Reshaping an antibody against a ProQ/FinO domain protein

The target is a ProQ/FinO domain-containing protein from Enterobacteriaceae: MEKVKSLFPHLRAESGGFLPLKIGITNDFAAFLTEHPETELTLDEWSCAISCITTRQVYLLRTAVAGIPRYGLDGLPAGQVSECDAQNARRWLAVREKQKLKMKTMQEQTASTEKIER

The starting antibody Fv, numbered sequentially along each chain: VH: QVQLQESGPGLVAPSQSLSITCTVSGFSLTRYQVNWVRQPPGKGLEWLGMIYLDGKAVYNSALKSRLSISKDNSKSQVFLKMNSLHTDDTARYYCARLYDLRFDYWGQGTTLTVSS VL: DIVLTQSPASLSASVGETVTITCRASGNIIKALAWYQQKQGKSPQLLVYYASRLADGVPSRFSGSGSGTQYSLKINSLQPEDFGSYYCQHIFRKPFTFGGGTKLEIK

Backbone model:
């Protein structure tokens, strides 16, 4: 992830994290590696970093609004968030909210059990 | 320096049409999206719609039958058109830049009065 | 459509006081909330985005908080330049609606 930030600073939002990415940007990175063989980031490392980036809450929130621009490796707009992708992002955000509530309940139950031990 | 400036007719009769132009500088309409917002005298802000980078627009559903938003990227201009004006359309009209889920820059606004 | 209910609609306060303005959303907007200040006769100006991040140049006496459907803007130690109207807005899904506004006046 840090190497992606260093190589492609234009993909970052001013407020931190990443702007919505171009569909197919991994193919563009593969082409970039062909032209820049000295690059110290492999395609596998890229794919792992992109998976982490695109599953973060701030990224999901940025992609939850249809029509928001997507950005390619050159930092220029390359398409936009579709209504389908926006609906999917909103569904994932709802799933994360349910998971946070479930974990909070489990923590409260565990804390109550530990207090009884005394 | 990011700037947006609205210009319009000021006074229009009922049932006629409105055309307001938002001229932008310091950023490109190929990279940022512009929204329209209005504010009736003494009242709150109402979102009217936005134009996407590809030139398609989305509108406030209550007004969409009367609204049209378009742009000319080469002239750095965004256009708001509204048909069948009522006196209720009297308001200050703003354009604003959308960036990363916020309206970070606004124009000064232009007042439209709809009166006989 | 997501409706933002802002309260109070108006508020009188003295310089040096601390005030809190609330914004309730009709559905979860997951911190996709901005606050704007509008002084009389002027355009709105961004204060806060993502519910709690201050825009550049905004004094630290302003703070935003909240999550889910409940959000607030707090102004510590009011200054004369803080009087005006305040609006919340969500940018979670279109339409990007605004709250009804809060007018903050000098007591």
């Amino acid at each position: 992830m840090e190497k992606v930030k260093s190589l492609f600073p234009h993909l970052r939002a001013e407020s931190g994290g990443f702007l919505p990415l171009k569909i197919g940007i991994t193919n563009d990175f593969a082409a970039f590696l062909t032209e820049h063989p000295e690059t110290e980031l492999t395609l596998d490392e890229w794919s792992c970093a992109i998976s982490c980036i695109t599953t973060r809450q701030v990224y999901l929130l940025r992609t939850a609004v249809a029509g928001i621009p997507r950005y390619g490796l050159d930092g220029l707009p390359a398409g936009q968030v579709s209504e389908c992708d926006a609906q999917n992002a909103r569904r994932w955000l709802a799933v994360r909210e349910k998971q946070k509530l479930k974990m909070k309940t489990m923590q409260e139950q565990t804390a109550s059990t530990e207090k009884i031990e005394r | 320096q990011v700037q947006l400036q609205e210009s319009g007719p000021g006074l229009v009769a009922p049932s006629q049409s409105l055309s307001i132009t938002c001229t932008v500088s310091g950023f490109s309409l190929t990279r940022y999206q512009v929204n329209w917002v209005r504010q009736p005298p003494g009242k709150g802000l109402e979102w009217l719609g936005m134009i996407y980078l590809d030139g398609k627009a989305v509108y406030n559903s209550a007004l969409k039958s009367r609204l049209s938003i378009s742009k000319d990227n080469s002239k750095s201009q965004v256009f708001l058109k509204m048909n069948s004006l009522h006196t209720d359309d009297t308001a200050r009209y703003y354009c604003a830049r959308l960036y990363d889920l916020r309206f970070d820059y606004w124009g000064q606004g232009t007042t439209l009065t709809v009166s006989s | 459509d997501i409706v933002l209910t802002q309260s109070p609609a108006s508020l009188s306060a003295s310089v040096g006081e601390t005030v809190t303005i609330t914004c309730r959303a009709s559905g979860n907007i997951i911190k996709a909330l901005a606050w704007y200040q509008q002084k009389q006769g002027k355009s709105p100006q961004l204060l806060v985005y993502y519910a709690s991040r201050l825009a550049d140049g905004v004094p630290s006496r302003f703070s935003g908080s909240g999550s889910g459907t409940q959000y607030s803007l707090k102004i510590n130690s009011l200054q004369p330049e803080d009087f005006g109207s305040y609006y919340c807005q969500h940018i979670f899904r279109k339409p990007f609606t605004f709250g009804g506004g809060t007018k903050l006046e000098i007591k």

All structures and binding effects described here are computed predictions, not measurements.

What happens on swapping light-chain lysine 94 to arginine?

Result: The mutant performs about the same as the starting design in silico and is not kept. Lys94 only grazes target Glu83, whereas Arg94 forms a salt bridge with it and rests against target Ala66. The added contacts bring no clear predicted benefit.

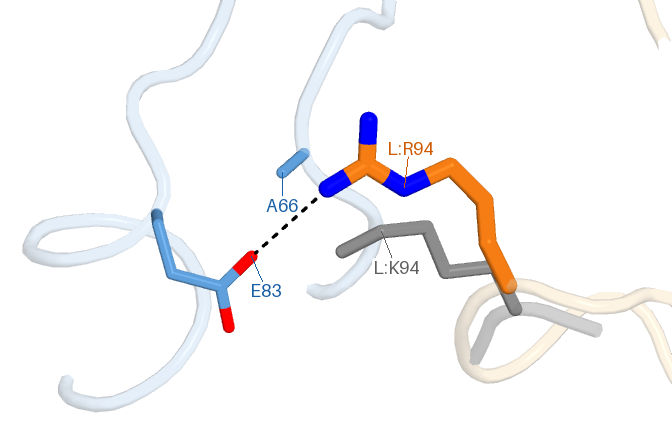
Light-chain lysine 94 to arginine, with the old side chain gray, the new one orange, and target Ala66 and Glu83 blue. These views use one predicted model apiece and draw its polar contacts as dashes; the text counts only contacts that most of the models share.

What about heavy-chain arginine 31 to serine together with heavy-chain tyrosine 99 to histidine?

Result: The pair greatly underperforms the starting design in silico. Arg31 originally hydrogen-bonds with target Tyr71 and Gly75 and lies against Pro77, while Tyr99 bonds to the backbone of target Glu14. Shorter side chains may lose that reach, but the mutant cannot be placed reliably on the target, so its contacts are unknown.

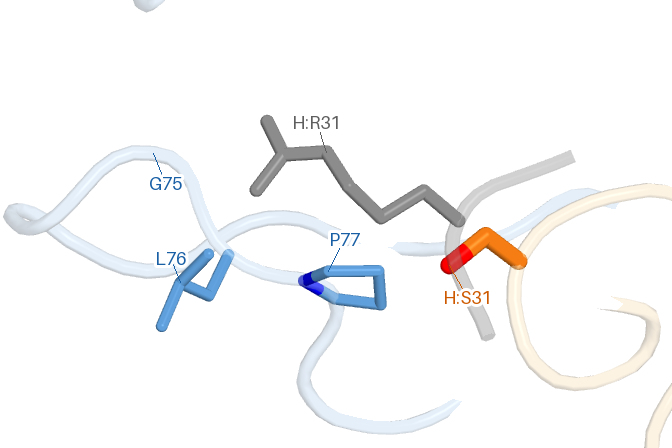
Heavy-chain arginine 31 to serine, with target Gly75, Leu76 and Pro77.

How does light-chain isoleucine 30 to tyrosine fare?

Result: It outperforms the starting design by a wide margin in silico and becomes the running best. Ile30 touches target Leu93; Tyr30 covers both Leu93 and Glu97, a turn further along the helix. Light-chain Phe92 also meets Leu93, though heavy-chain Arg31 loses its bond to target Tyr71. The broad aromatic ring probably helps by covering more of the helix surface.

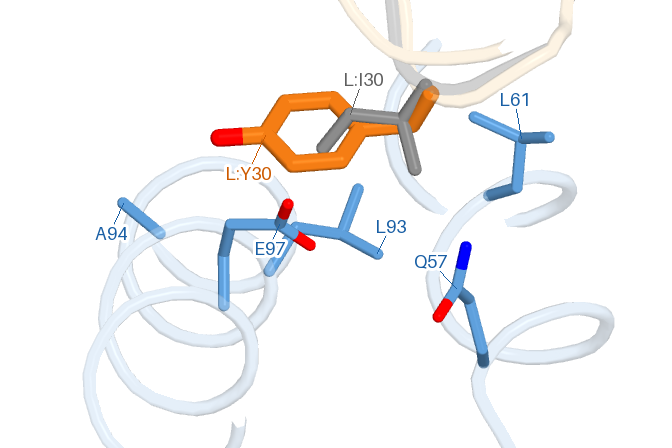
Light-chain isoleucine 30 to tyrosine, with target Leu61, Leu93 and Glu97.

What comes of combining heavy-chain glutamine 33 to proline, heavy-chain leucine 53 to isoleucine and light-chain arginine 53 to threonine?

Result: This mutant outperforms the running best in silico, and all three swaps are carried forward. Pro33 trades glutamine's contacts with target Gly67 and Pro69 for nonpolar packing against Ile68. Ile53 keeps target Pro69, exchanges Pro77 for Gln80, and makes a backbone-to-backbone hydrogen bond with Gly67. Light-chain Thr53 still touches target Ser15, without arginine's hydrogen bond.

Nearby, heavy-chain Tyr52 and Asp54 gain bonds to target Glu83 and Gln80, while heavy-chain Tyr99 and Asp100 lose theirs to target Glu14 and Ser15. A closer fit along the target's strands may outweigh the losses at its loop, but no single swap can be credited.

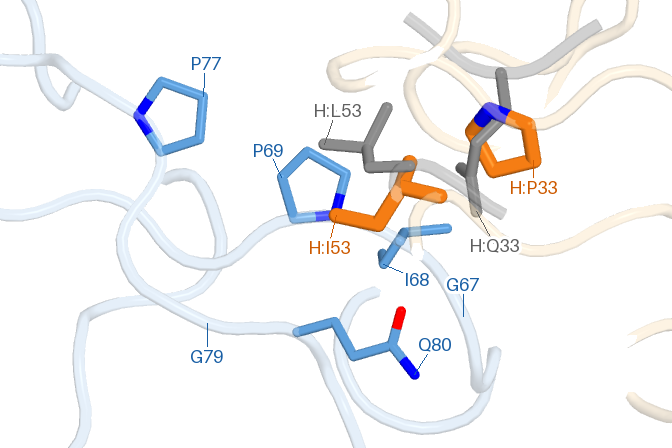
Heavy-chain leucine 53 to isoleucine and glutamine 33 to proline, with target Gly67, Ile68, Pro69 and Gln80.

What if heavy-chain arginine 31 to tyrosine is paired with light-chain alanine 32 to glycine?

Result: In silico, the pair outperforms the running best and replaces it. Tyr31 lies against target Pro77 as arginine does, and aromatic rings generally pair well with proline. Gly32, lacking alanine's methyl group, nearly loses touch with target Leu61, and light-chain Phe92 shifts from Leu61 to target Ala64 and Leu93. The ring, the repacking or both could account for the gain.

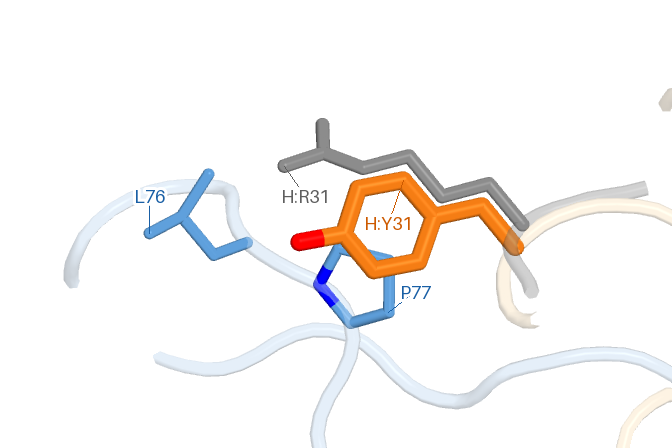
Heavy-chain arginine 31 to tyrosine, with target Leu76 and Pro77.

How do the heavy-chain swaps tyrosine 31 to arginine, tyrosine 99 to arginine and aspartate 100 to glutamate work together?

Result: They underperform the running best in silico. Arg31 still meets target Pro77, and Arg99 forms a salt bridge with target Glu14 where tyrosine has only glancing contacts. However, Glu100 gives up aspartate's salt bridge to target Arg62 and, while bonding to the Glu14 backbone, brings like charges close. That exchange is a plausible cost, though the reversal at position 31 may also matter.

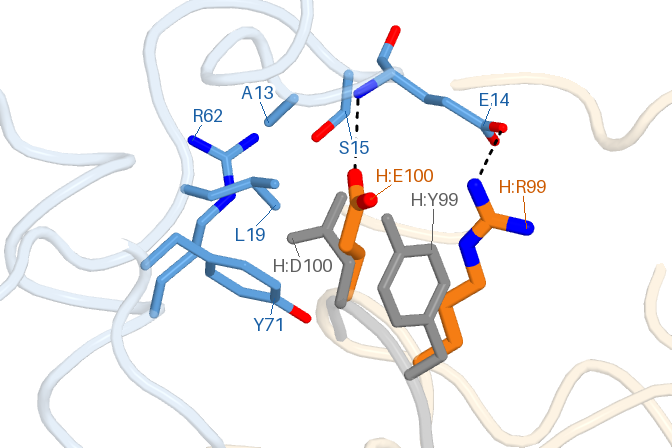
Heavy-chain aspartate 100 to glutamate and tyrosine 99 to arginine, with target Glu14, Leu19 and Arg62.

What follows from methionine 50 to isoleucine, isoleucine 53 to valine and aspartate 54 to asparagine, all in the heavy chain?

Result: The mutant underperforms the running best by a large margin in silico. Ile50 loses methionine's faint contact with target Val65 and Ala66. Val53 keeps target Gln80 but lets go of Gly67 and Pro69, and Asn54 touches Gln80 without aspartate's hydrogen bonds. The bond from heavy-chain Tyr52 to target Glu83 also disappears. Together, these conservative swaps seem to loosen the fit along the strands.

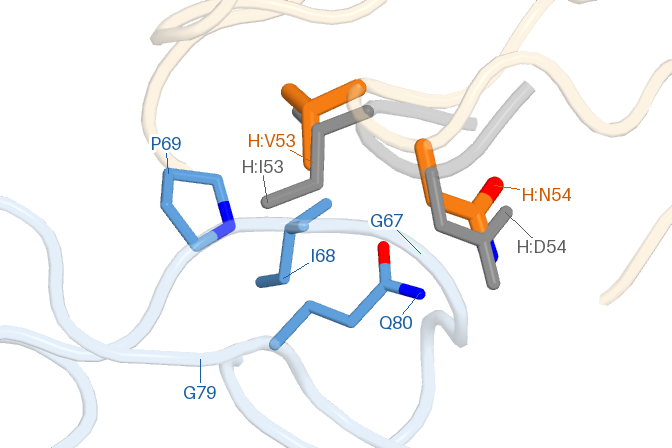
Heavy-chain isoleucine 53 to valine and aspartate 54 to asparagine, with target Gly67, Pro69 and Gln80.

What does light-chain isoleucine 29 to tryptophan do?

Result: It severely underperforms the running best in silico. Either residue only brushes target Leu61, so direct contacts do not explain the drop. The bulky ring may distort its own loop and shift the antibody: heavy-chain Pro33 slides from target Ile68 to Pro69, and light-chain Arg93 brings its positive charge near target Arg90.

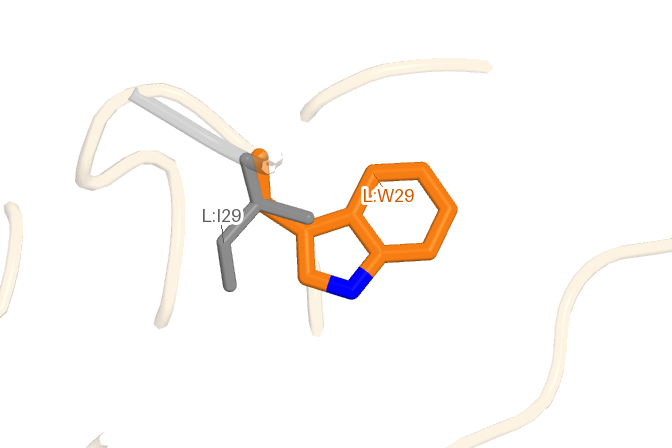
Light-chain isoleucine 29 to tryptophan, with no target residue near enough to draw.

And light-chain phenylalanine 96 to tyrosine?

Result: The mutant is roughly level with the running best in silico and is set aside. Phe96 skims target Val65, and Tyr96 skims Val65 and Ala66. The added hydroxyl finds no hydrogen-bond partner on the target, consistent with a peripheral role.

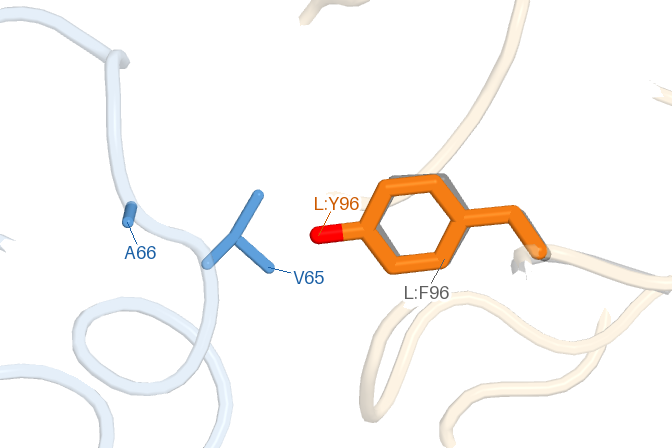
Light-chain phenylalanine 96 to tyrosine, with target Val65 and Ala66.

How does the design respond to heavy-chain proline 33 to lysine?

Result: In silico, it greatly underperforms the running best. Pro33 sits against target Ile68, and the mutant yields no trustworthy binding arrangement for comparison. A long, charged side chain is probably hard to accommodate at this nonpolar spot.

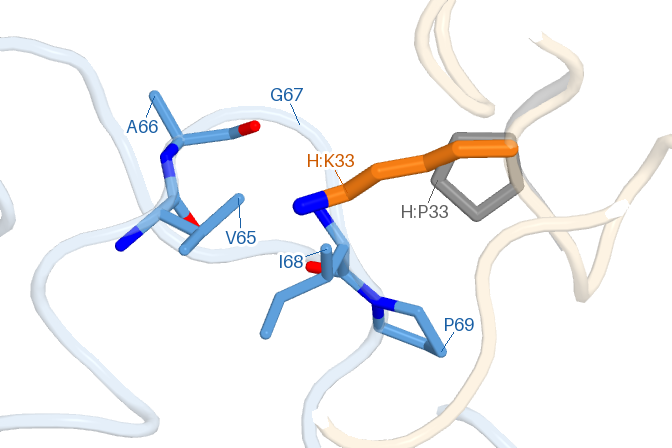
Heavy-chain proline 33 to lysine, overlaid on the earlier design's pose, with target Val65 through Pro69.

What about heavy-chain proline 33 to isoleucine with light-chain arginine 93 to leucine?

Result: The pair about matches the running best in silico and is not adopted. Ile33 preserves the packing against target Ile68, and Leu93 that against target Arg90. Heavy-chain Ile53 and Asp54 lose backbone hydrogen bonds, but other contacts appear, including heavy-chain Tyr31 with target Leu76. Position 33 seems able to accept another nonpolar residue.

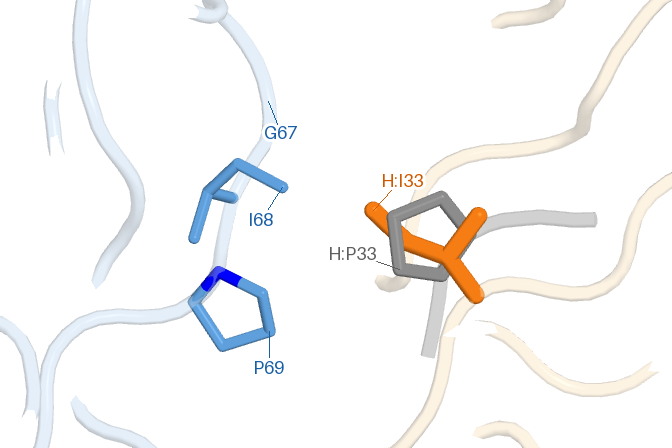
Heavy-chain proline 33 to isoleucine, with target Gly67, Ile68 and Pro69.

Where does heavy-chain proline 33 to serine lead?

Result: This mutant underperforms the running best in silico. Ser33 makes no lasting target contact, and heavy-chain Leu98 meets target Ile68 instead. Heavy-chain Ile53 and Asp54 again lose backbone bonds, but since the previous mutant tolerates that, the missing nonpolar contact at position 33 is the likelier cause.

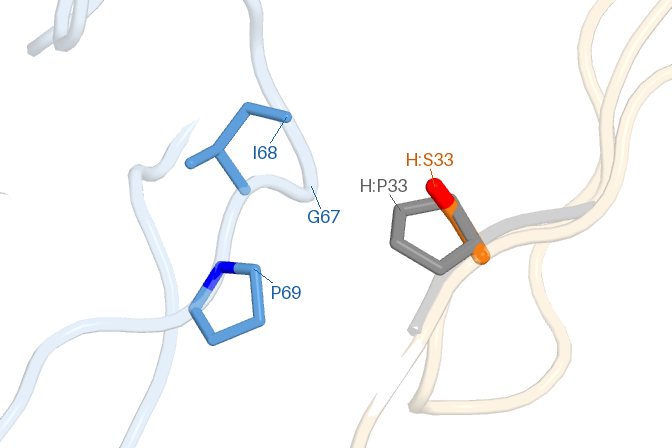
Heavy-chain proline 33 to serine, with target Gly67, Ile68 and Pro69.

What happens with heavy-chain leucine 98 to phenylalanine plus light-chain tyrosine 49 to aspartate?

Result: Together they underperform the running best in silico. Phe98 presses against target Ile68, which leucine hardly reaches, while heavy-chain Pro33 moves to target Pro69 and heavy-chain Ile53 loses its backbone bond. In the light-chain framework, Asp49 retains little of tyrosine's contact with target Ser15. Crowding at one site or lost packing at the other could be responsible.

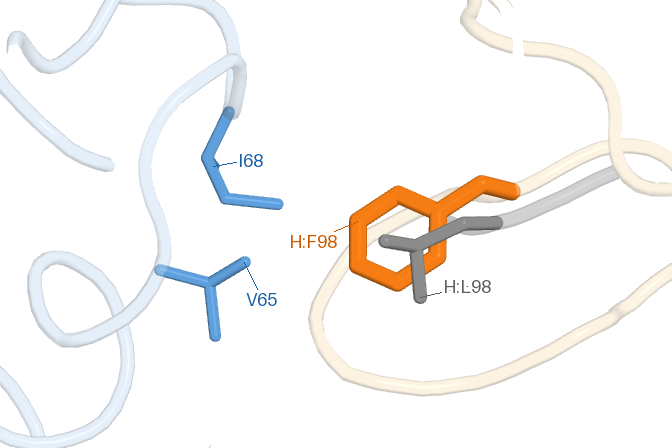
Heavy-chain leucine 98 to phenylalanine, with target Val65 and Ile68.

How do heavy-chain tyrosine 52 to asparagine and light-chain tyrosine 30 to asparagine fare?

Result: The mutant heavily underperforms the running best in silico. Tyr52 lies over target Ala66 and Gly67 and bonds to Glu83, while Tyr30 covers target Leu93 and Glu97. Small, polar asparagine probably cannot replace those surfaces, though the mutant's placement is too uncertain to show it, and the two effects cannot be separated.

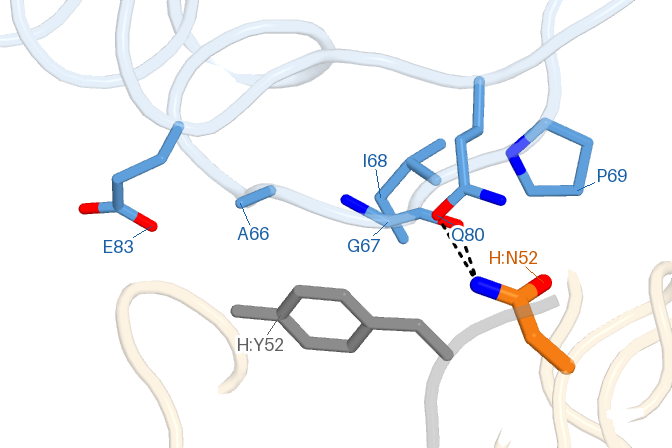
Heavy-chain tyrosine 52 to asparagine, with target Ala66, Gly67 and Glu83.

What comes of heavy-chain aspartate 54 to serine with light-chain arginine 93 to aspartate?

Result: The pair is about even with the running best in silico and is not kept. Ser54 retains a hydrogen bond to target Gln80 but loses aspartate's backbone bond and packing there. Asp93 stays against target Arg90 and adds a salt bridge. The changes may cancel, or each may matter little.

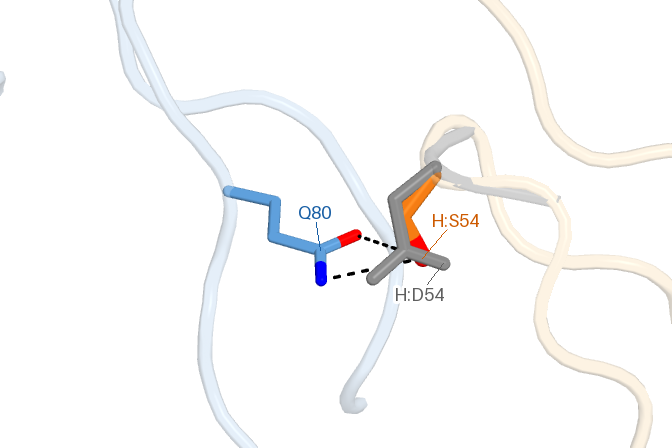
Heavy-chain aspartate 54 to serine, with target Gln80.

The overall best design carries heavy-chain Tyr31, Pro33 and Ile53 with light-chain Tyr30, Gly32 and Thr53. It far outperforms the starting design in silico, and its interface is predicted with confidence.

Its sequence: VH: QVQLQESGPGLVAPSQSLSITCTVSGFSLTYYPVNWVRQPPGKGLEWLGMIYIDGKAVYNSALKSRLSISKDNSKSQVFLKMNSLHTDDTARYYCARLYDLRFDYWGQGTTLTVSS VL: DIVLTQSPASLSASVGETVTITCRASGNIYKGLAWYQQKQGKSPQLLVYYASTLADGVPSRFSGSGSGTQYSLKINSLQPEDFGSYYCQHIFRKPFTFGGGTKLEIK

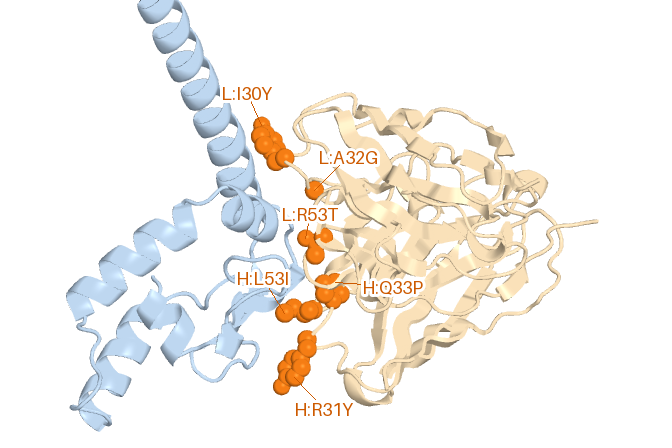
The whole final complex, with the target pale blue, the antibody pale orange, and side chains that differ from the start as orange spheres.

Against this target, the predictions favor a heavy chain fitted closely to the strands. That means nonpolar proline or isoleucine at position 33 against target Ile68, Tyr52 over target Ala66 and Gly67, Ile53 against target Pro69, and aspartate or serine at 54 bonding to target Gln80. Heavy-chain Tyr31 covers target Pro77, and heavy-chain Asp100 and Arg102 pair with the opposite charges of target Arg62 and Glu14. Most of these preferences rest on combined swaps or modelled contacts alone.

On the helices, the predictions favor broad aromatic surfaces. Light-chain Tyr30 against target Leu93 and Glu97 is the clearest single gain, and light-chain Tyr50 and Phe92 cover neighboring helical patches. They disfavor lysine or serine at heavy-chain 33, tryptophan at light-chain 29, and combinations that replace contacting tyrosines with small polar residues. A new salt bridge, by itself, is no reason to expect tighter binding.